# A helical minibinder for an actinomycete ferredoxin

Our target is a ferredoxin from actinomycetes, one of a family of small iron–sulfur proteins that carry electrons.

The target sequence: MRIRLDRTMCDGFGICAKHAPAYFSLDDWGYAALVGNGEVPEPDQPAVTRALLDCPAHAIVEMAGGTTELSPDTDTHEPEWGIVR

The site combines exposed loops and nearby helices, with a hydrophobic patch between acidic residues. We approach it with a 92-residue minibinder.

The starting design: PPSARTLARRIAALARRNGYSRERARRIGRFMRRLVREVEARRGRASAYDVERAYILLDGISNFVARLRDPDAERAAREYRRAVERKIRAAQ

Computed backbone of the complex, before any changes:
């Protein structure tokens, strides 16, 4: 999994830093900055995925080519981005 | 007292007053109303993940509103948080 942060989209909610503090820091103004190079090893992918899905501004983008092995039928917990009704 | 959805619309309008574009303000309002819907949908059956996530999102909303430096927005955000917290307790 490989991610990028579009700082021009960030509205400073700080949700990503709560979900994945190893990958997102907040500057003095409360806006997100990516920690490291955007490579997310498999153990950290659930937390980073939650950050991506819950960002109100959709400022976090998953990049193509960062594929790790995926379980094809995994729906192990509540949808991170699922149906809201 | 105003509903959580009404408070979400009010906060979006206050974001507009504080320099946010119409599109960004609409997105903020939709995010806040979506949180209300998600908590209501979990009435009586919220998981520990649902509750933890809801509080993370509420904290984010409070952080955003604090940066507006607008007392009306801060008051509306406190009321919104209280209304959503009541729904979180009902969802458990």
């Amino acid at each position: 999994m490989r991610i990028r942060l579009d700082r021009t989209m960030c509205d400073g909610f700080g949700i990503c830093a709560k979900h994945a503090p190893a990958y997102f820091s907040l500057d003095d103004w409360g806006y997100a900055a990516l920690v490291g190079n955007g490579e997310v090893p498999e153990p950290d992918q659930p937390a980073v995925t939650r950050a991506l899905l819950d960002c109100p501004a959709h400022a976090i983008v998953e990049m193509a080519g960062g594929t790790t092995e995926l379980s094809p039928d995994t729906d192990t917990h509540e949808p991170e981005w699922g149906i809201v009704r | 007292p105003p509903s959580a959805r009404t408070l979400a619309r009010r906060i979006a309008a206050l974001a507009r007053r504080n320099g946010y574009s119409r599109e960004r303000a609409r997105r903020i309002g939709r995010f806040m109303r979506r949180l209300v819907r998600e908590v209501e949908a979990r009435r009586g059956r919220a998981s520990a993940y649902d509750v933890e996530r809801a509080y993370i999102l509420l904290d984010g909303i409070s952080n955003f509103v604090a940066r507006l430096r607008d007392p009306d927005a801060e008051r509306a955000a406190r009321e919104y948080r209280r209304a959503v917290e009541r729904k979180i307790r009902a969802a458990q």

The binder's second and third helices form the interface. Its Ile28, Phe31, Leu57 and Phe64 cover the patch around target Phe13 and Ile15, while its Arg24 and Arg53 pair with target Asp11 and Asp54, respectively.

Every structure and outcome here is a model's prediction, and none is a laboratory measurement. We compare each mutant with the parent, the best design so far.

## Around target Phe13

According to the prediction, Ile28Val + Arg30Thr makes the binder better at holding the target. Binder Val28 rests against target Phe13 as isoleucine did, and position 30 has no steady contact before or after, so the contacts leave the gain unexplained. This mutant becomes the parent.

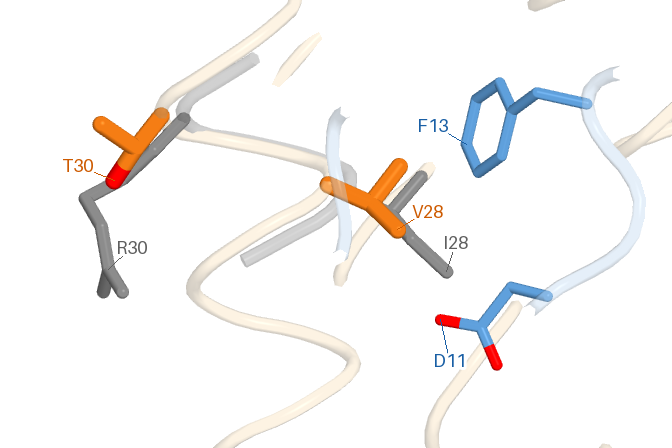
Ile28Val + Arg30Thr near target Asp11 and Phe13, with old side chains gray, new ones orange and target residues blue. The close-ups each come from a single predicted structure, whose polar contacts are dashed; a bond that most other predictions lack is treated as absent in the text.

## The charged edges

Next comes Arg53Gly + Leu57Asp + Arg67Ala, and predicted binding declines sharply. The model cannot place this mutant reliably. In the parent, Arg53 pairs with target Asp54, Leu57 leans on target Ile15 and Asp54, and Arg67 hydrogen-bonds to the backbone of target Gly12 and Trp29. Losing the arginines could hurt, as could putting an acid beside Asp54. We keep the parent.

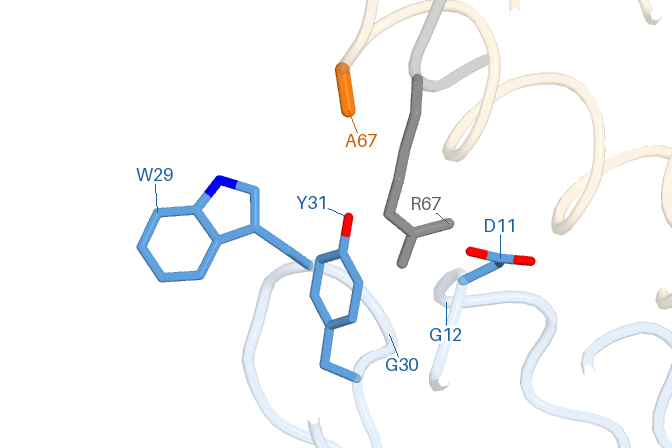
Arg67Ala beside target Asp11, Gly12, Trp29, Gly30 and Tyr31.

For Arg24Met + Arg34Ser + Arg53Ala, the computed verdict is a badly impaired binder. No dependable pose emerges. Binder Arg34 only grazed the target, but Arg24 and Arg53 formed salt bridges to target Asp11 and Asp54, and Arg24 also bonded to the target's Thr8 backbone. Neutral replacements cannot supply that charge pairing, a likely cause.

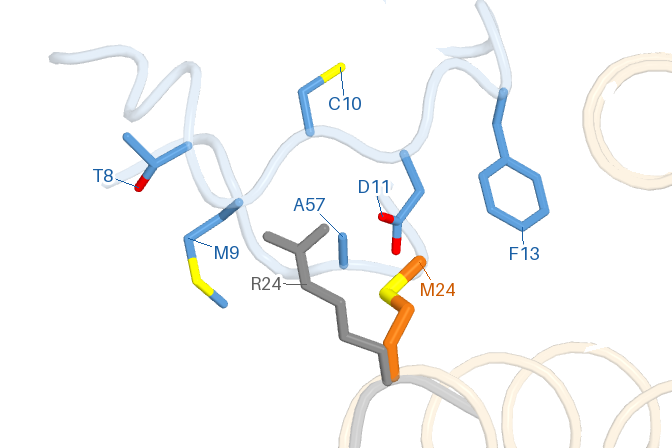
Arg24Met, overlaid on the parent's pose, near target Thr8, Met9 and Asp11.

## The center of the interface

Tyr49Glu + Gly60Leu + Ile61Val is predicted to destabilize the complex greatly. The binding pose becomes uncertain, although all three original residues made only glancing contact: Tyr49 with target Arg50, Ile61 with target Phe13, and Gly60 with target Phe13 and Ile15. Perhaps the helix lies too close to that patch to admit a leucine.

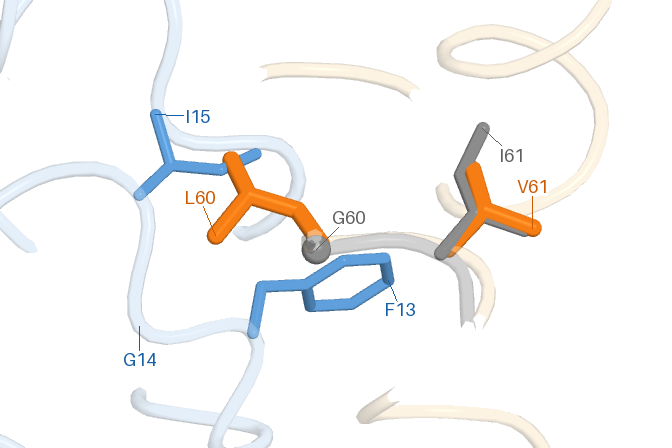
Gly60Leu + Ile61Val, overlaid on the parent's pose, near target Phe13, Gly14 and Ile15.

With Leu57Phe + Gly60Asp, the model expects a much weaker hold. Again it finds no convincing pose. Phenylalanine may be too bulky for the leucine's place against target Ile15 and Asp54, while aspartate brings both volume and charge to the hydrophobic patch.

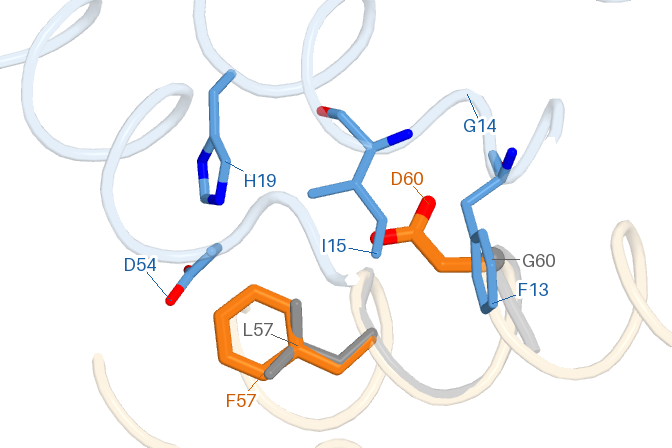
Leu57Phe + Gly60Asp, overlaid on the parent's pose, near target Phe13, Ile15 and Asp54.

Now take Arg27Tyr + Phe31Arg + Tyr49Phe, where the computed outcome is a steep decline. Binder Arg31 gains a salt bridge to target Asp54 and still touches Pro56, but gives up the phenylalanine's contact with Ile15. Binder Tyr27 stays against target His58 without the arginine's hydrogen bond to the Ala57 backbone. Binder Phe49 settles on target Arg50, and binder Leu57 leaves target Asp54. The new charge pair apparently cannot repay these losses.

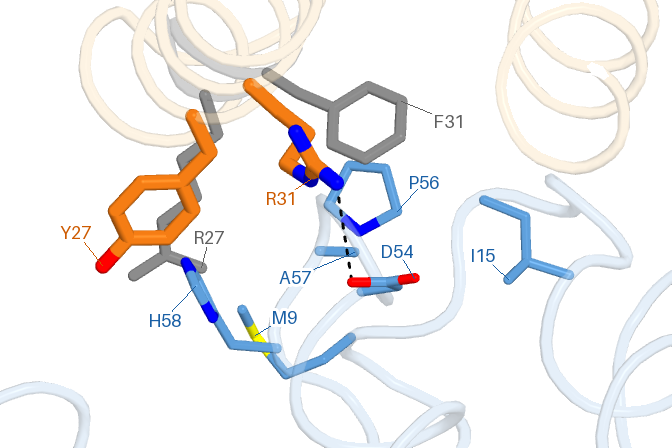
Arg27Tyr + Phe31Arg near target Ile15, Asp54, Pro56, Ala57 and His58.

## Target Gly12 and Trp29, and the neighboring patch

The prediction for Tyr20Met + Tyr49Arg + Arg67Lys is an improved binder. Binder Met20 packs against target Asp11, which tyrosine only brushed, and Arg49 has no steady contact. Binder Lys67 drops the hydrogen bond to target Gly12, keeps the one to the Trp29 backbone, and lies against Gly12, Tyr31 and now Gly30. Binder Arg27 and Ile56 lose contact with target His58 and Ile15, respectively.

A better fit along the loops may explain the gain, though we cannot credit any single mutation. This mutant is our new parent.

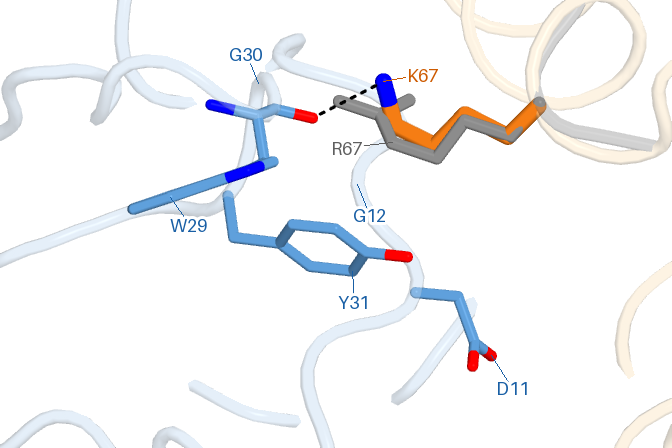
Arg67Lys, with the old binder overlaid on the new pose, near target Gly12, Trp29, Gly30 and Tyr31.

Val39Ile + Gly60Ala strongly destabilizes the modelled complex. Each mutation adds just one carbon, yet the pose is no longer reliable. Binder Val39 has no steady target contact, so suspicion falls on position 60, where even a methyl group may crowd target Phe13 and Ile15. An effect of Ile39 on the fold remains possible.

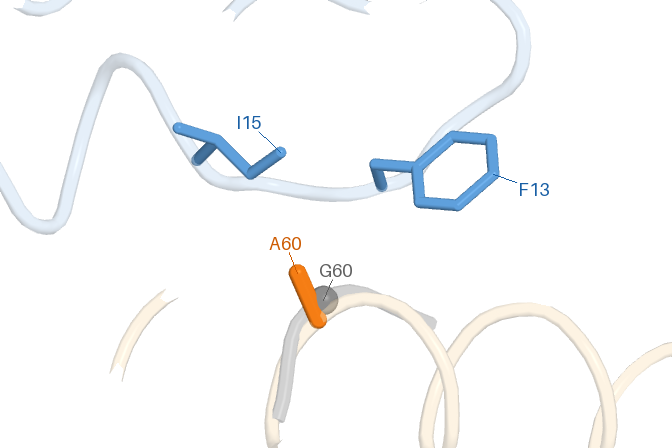
Gly60Ala beside target Phe13 and Ile15.

## Across the face to target Asp54

Val28Ile + Arg53Val + Phe64Ala is predicted to leave the binder far worse at holding on. Binder Ile28 still meets target Phe13. Binder Val53 trades the arginine's contacts, including the bridge to target Asp54, for packing on target Trp81. Binder Ala64 touches target Phe13 but no longer reaches Asp11. Although binder Ile56 regains target Ile15, the missing charge and aromatic ring probably matter more.

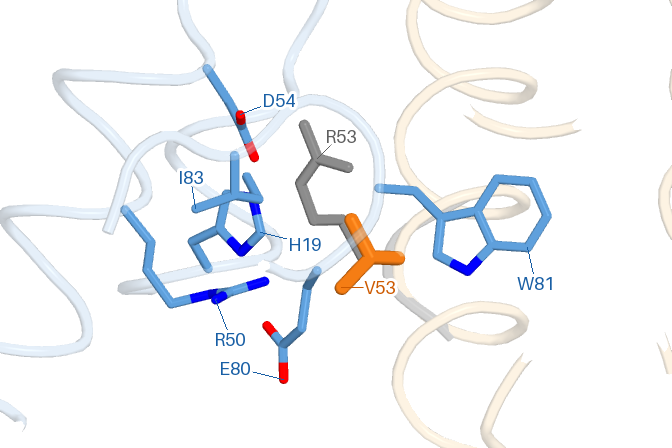
Arg53Val near target Arg50, Asp54 and Trp81.

We turn to Asp50Trp + Asp59Gln + Gly60Tyr and see a large drop in predicted binding. The model offers no trustworthy placement. Binder Asp50 had no steady contact and Asp59 only skimmed target Lys18, so a tyrosine ring crowding target Phe13 and Ile15 is a plausible culprit.

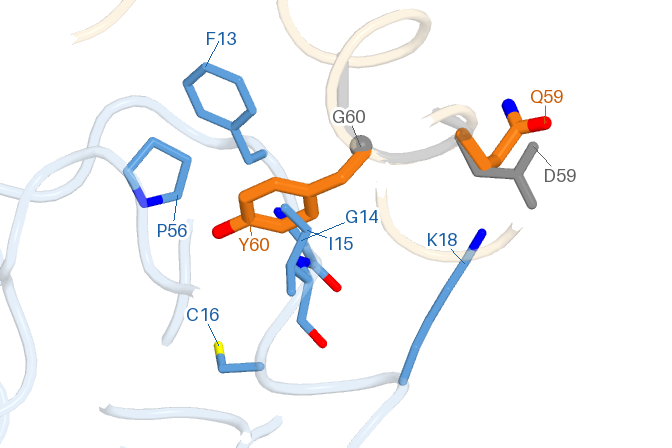
Gly60Tyr + Asp59Gln, overlaid on the parent's pose, near target Phe13, Ile15 and Lys18.

For Glu38Asp + Ala46Met + Arg53Val, the modelled verdict is an impaired binder. Binder Asp38 picks up target Ile83, and position 46 stays out of steady contact. Binder Val53 merely brushes target His19, Arg50 and Asp54. Arginine sat close to the like charge of target Arg50, but its bridge to Asp54 seems worth that price.

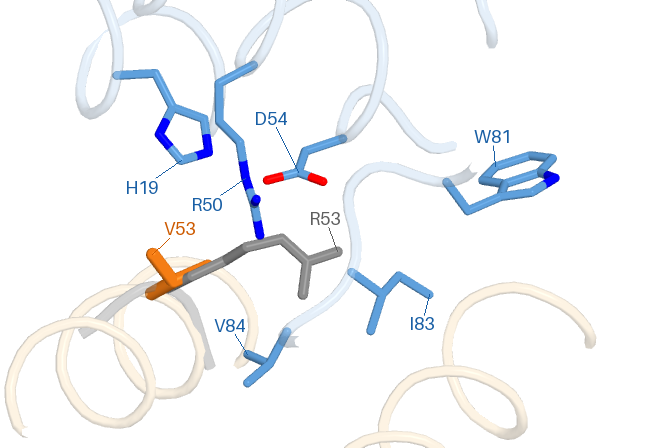
Arg53Val near target His19, Arg50, Asp54 and Ile83.

## The hydrophobic patch and its borders

Gly60Phe + Lys67Ile is expected to destabilize the complex severely. No credible pose remains. Binder position 60 again carries bulk toward the patch, and isoleucine cannot donate the lysine's side-chain hydrogen bond to the target's Trp29 backbone. Either could contribute.

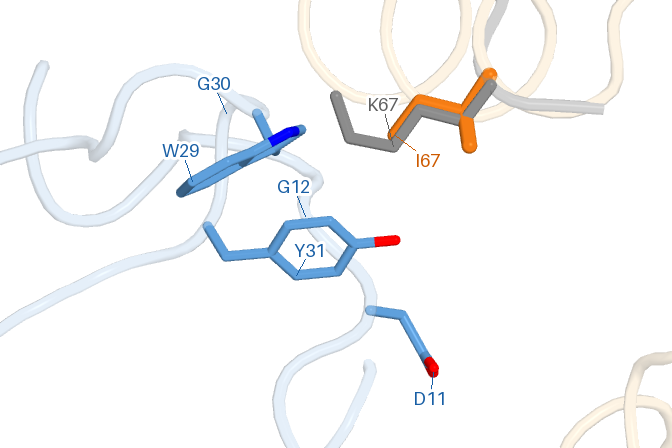
Lys67Ile, overlaid on the parent's pose, near target Gly12, Trp29, Gly30 and Tyr31.

By the model's account, Phe31Tyr + Glu38Met makes the binder much worse at holding the target. Binder Tyr31 retains target Phe13, Ile15 and Pro56, and adds packing and a backbone hydrogen bond at Asp54. Binder Ile56 and Ile61 gain target Ile15 and Phe13, respectively, while Met38 has no steady contact. Burying a hydroxyl may be costly, but these contacts do not explain the decline.

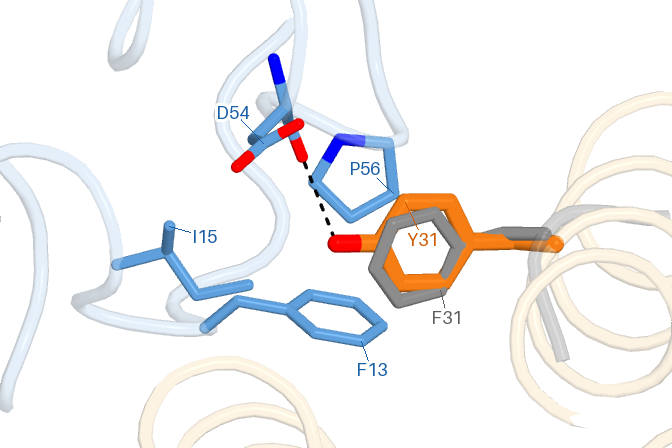
Phe31Tyr among target Phe13, Ile15, Asp54 and Pro56.

## The target's tail and the Asp54 helix

The next change is Arg34Tyr + Asp50Glu + Ala54Ile, and computed binding falls steeply. Binder Arg34 lightly touched target Leu53. Tyrosine instead packs on target Trp81 and bonds to the backbone of Trp81 and Gly82, and binder Thr30 also meets Trp81. Binder positions 50 and 54 remain without steady contacts. The cause is unclear, but engaging the target's C-terminal tail does not rescue this mutant.

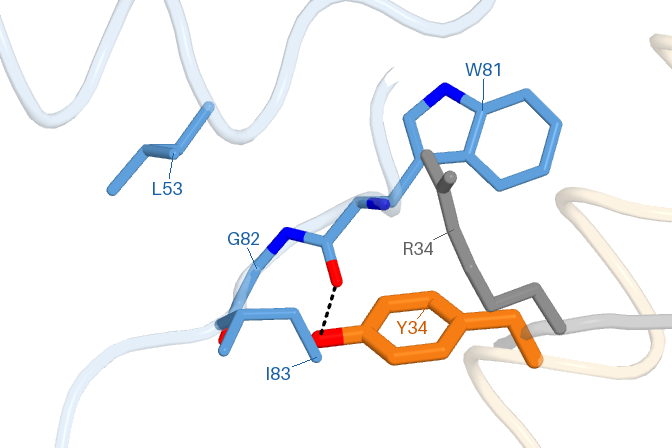
Arg34Tyr near target Leu53, Trp81, Gly82 and Ile83.

Arg53Gly + Asp59Glu gives, in the prediction, an impaired binder. Binder Glu59 skims target Lys18 just as aspartate did, whereas Gly53 loses the bridge to target Asp54 and hardly reaches Arg50. With so conservative a companion mutation, the missing arginine is the likelier cause.

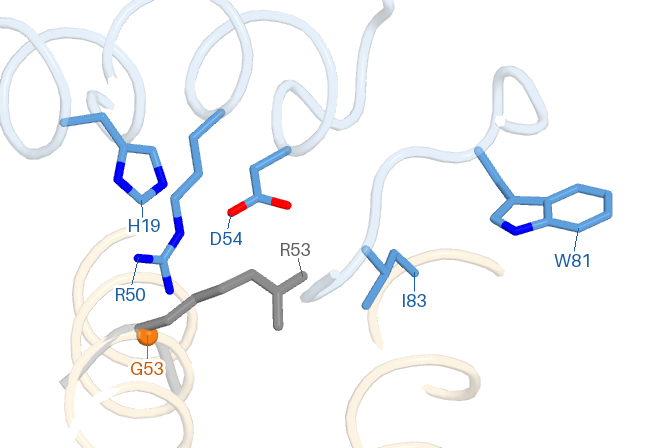
Arg53Gly near target His19, Arg50 and Asp54.

Val51Met + Arg53Tyr + Gly60Val is modelled as strongly destabilizing. The pose cannot be determined with confidence. Binder Val51 had no steady contact, but tyrosine removes the charge facing target Asp54, and valine puts a branched side chain beside target Phe13 and Ile15.

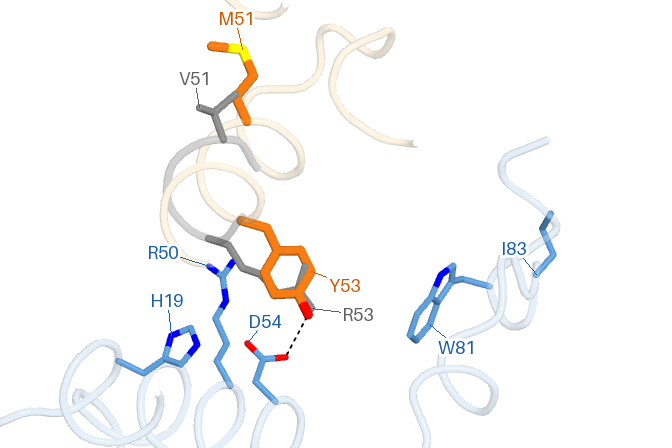
Arg53Tyr + Val51Met, overlaid on the parent's pose, near target Arg50, Asp54 and Trp81.

## What this target wants

The best design carries Tyr20Met + Ile28Val + Arg30Thr + Tyr49Arg + Arg67Lys. It is predicted to bind better than the start, with a confidently modelled interface.

Its sequence: PPSARTLARRIAALARRNGMSRERARRVGTFMRRLVREVEARRGRASARDVERAYILLDGISNFVAKLRDPDAERAAREYRRAVERKIRAAQ

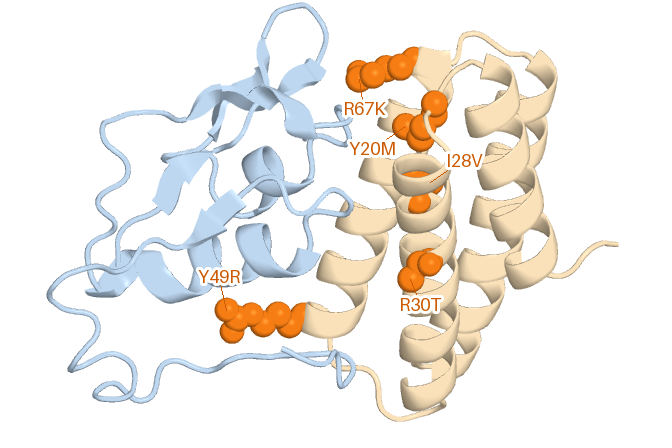
The final complex, with the target pale blue, the binder pale orange and side chains that differ from the start as orange spheres.

The predictions favor a hydrophobic center, with binder Val28, Phe31, Leu57 and Phe64 covering target Phe13, Ile15 and Pro56. Beside it, binder Asn63 hydrogen-bonds to the target's Phe13 backbone, and binder Ile56 rests on target Lys18 and His19. They also favor glycine at binder position 60: every mutant with a side chain there loses its pose, though each carries other mutations too.

At the edges, the predictions favor long, positive side chains: binder Arg24 for target Asp11, Arg53 for target Asp54, and Lys67 for the backbone of target Trp29. Binder Met20 adds packing on target Asp11.

They argue against filling position 60, removing those positive charges, or making position 31 polar. Even an added hydrogen bond or a new contact with the target's tail can accompany weaker predicted binding.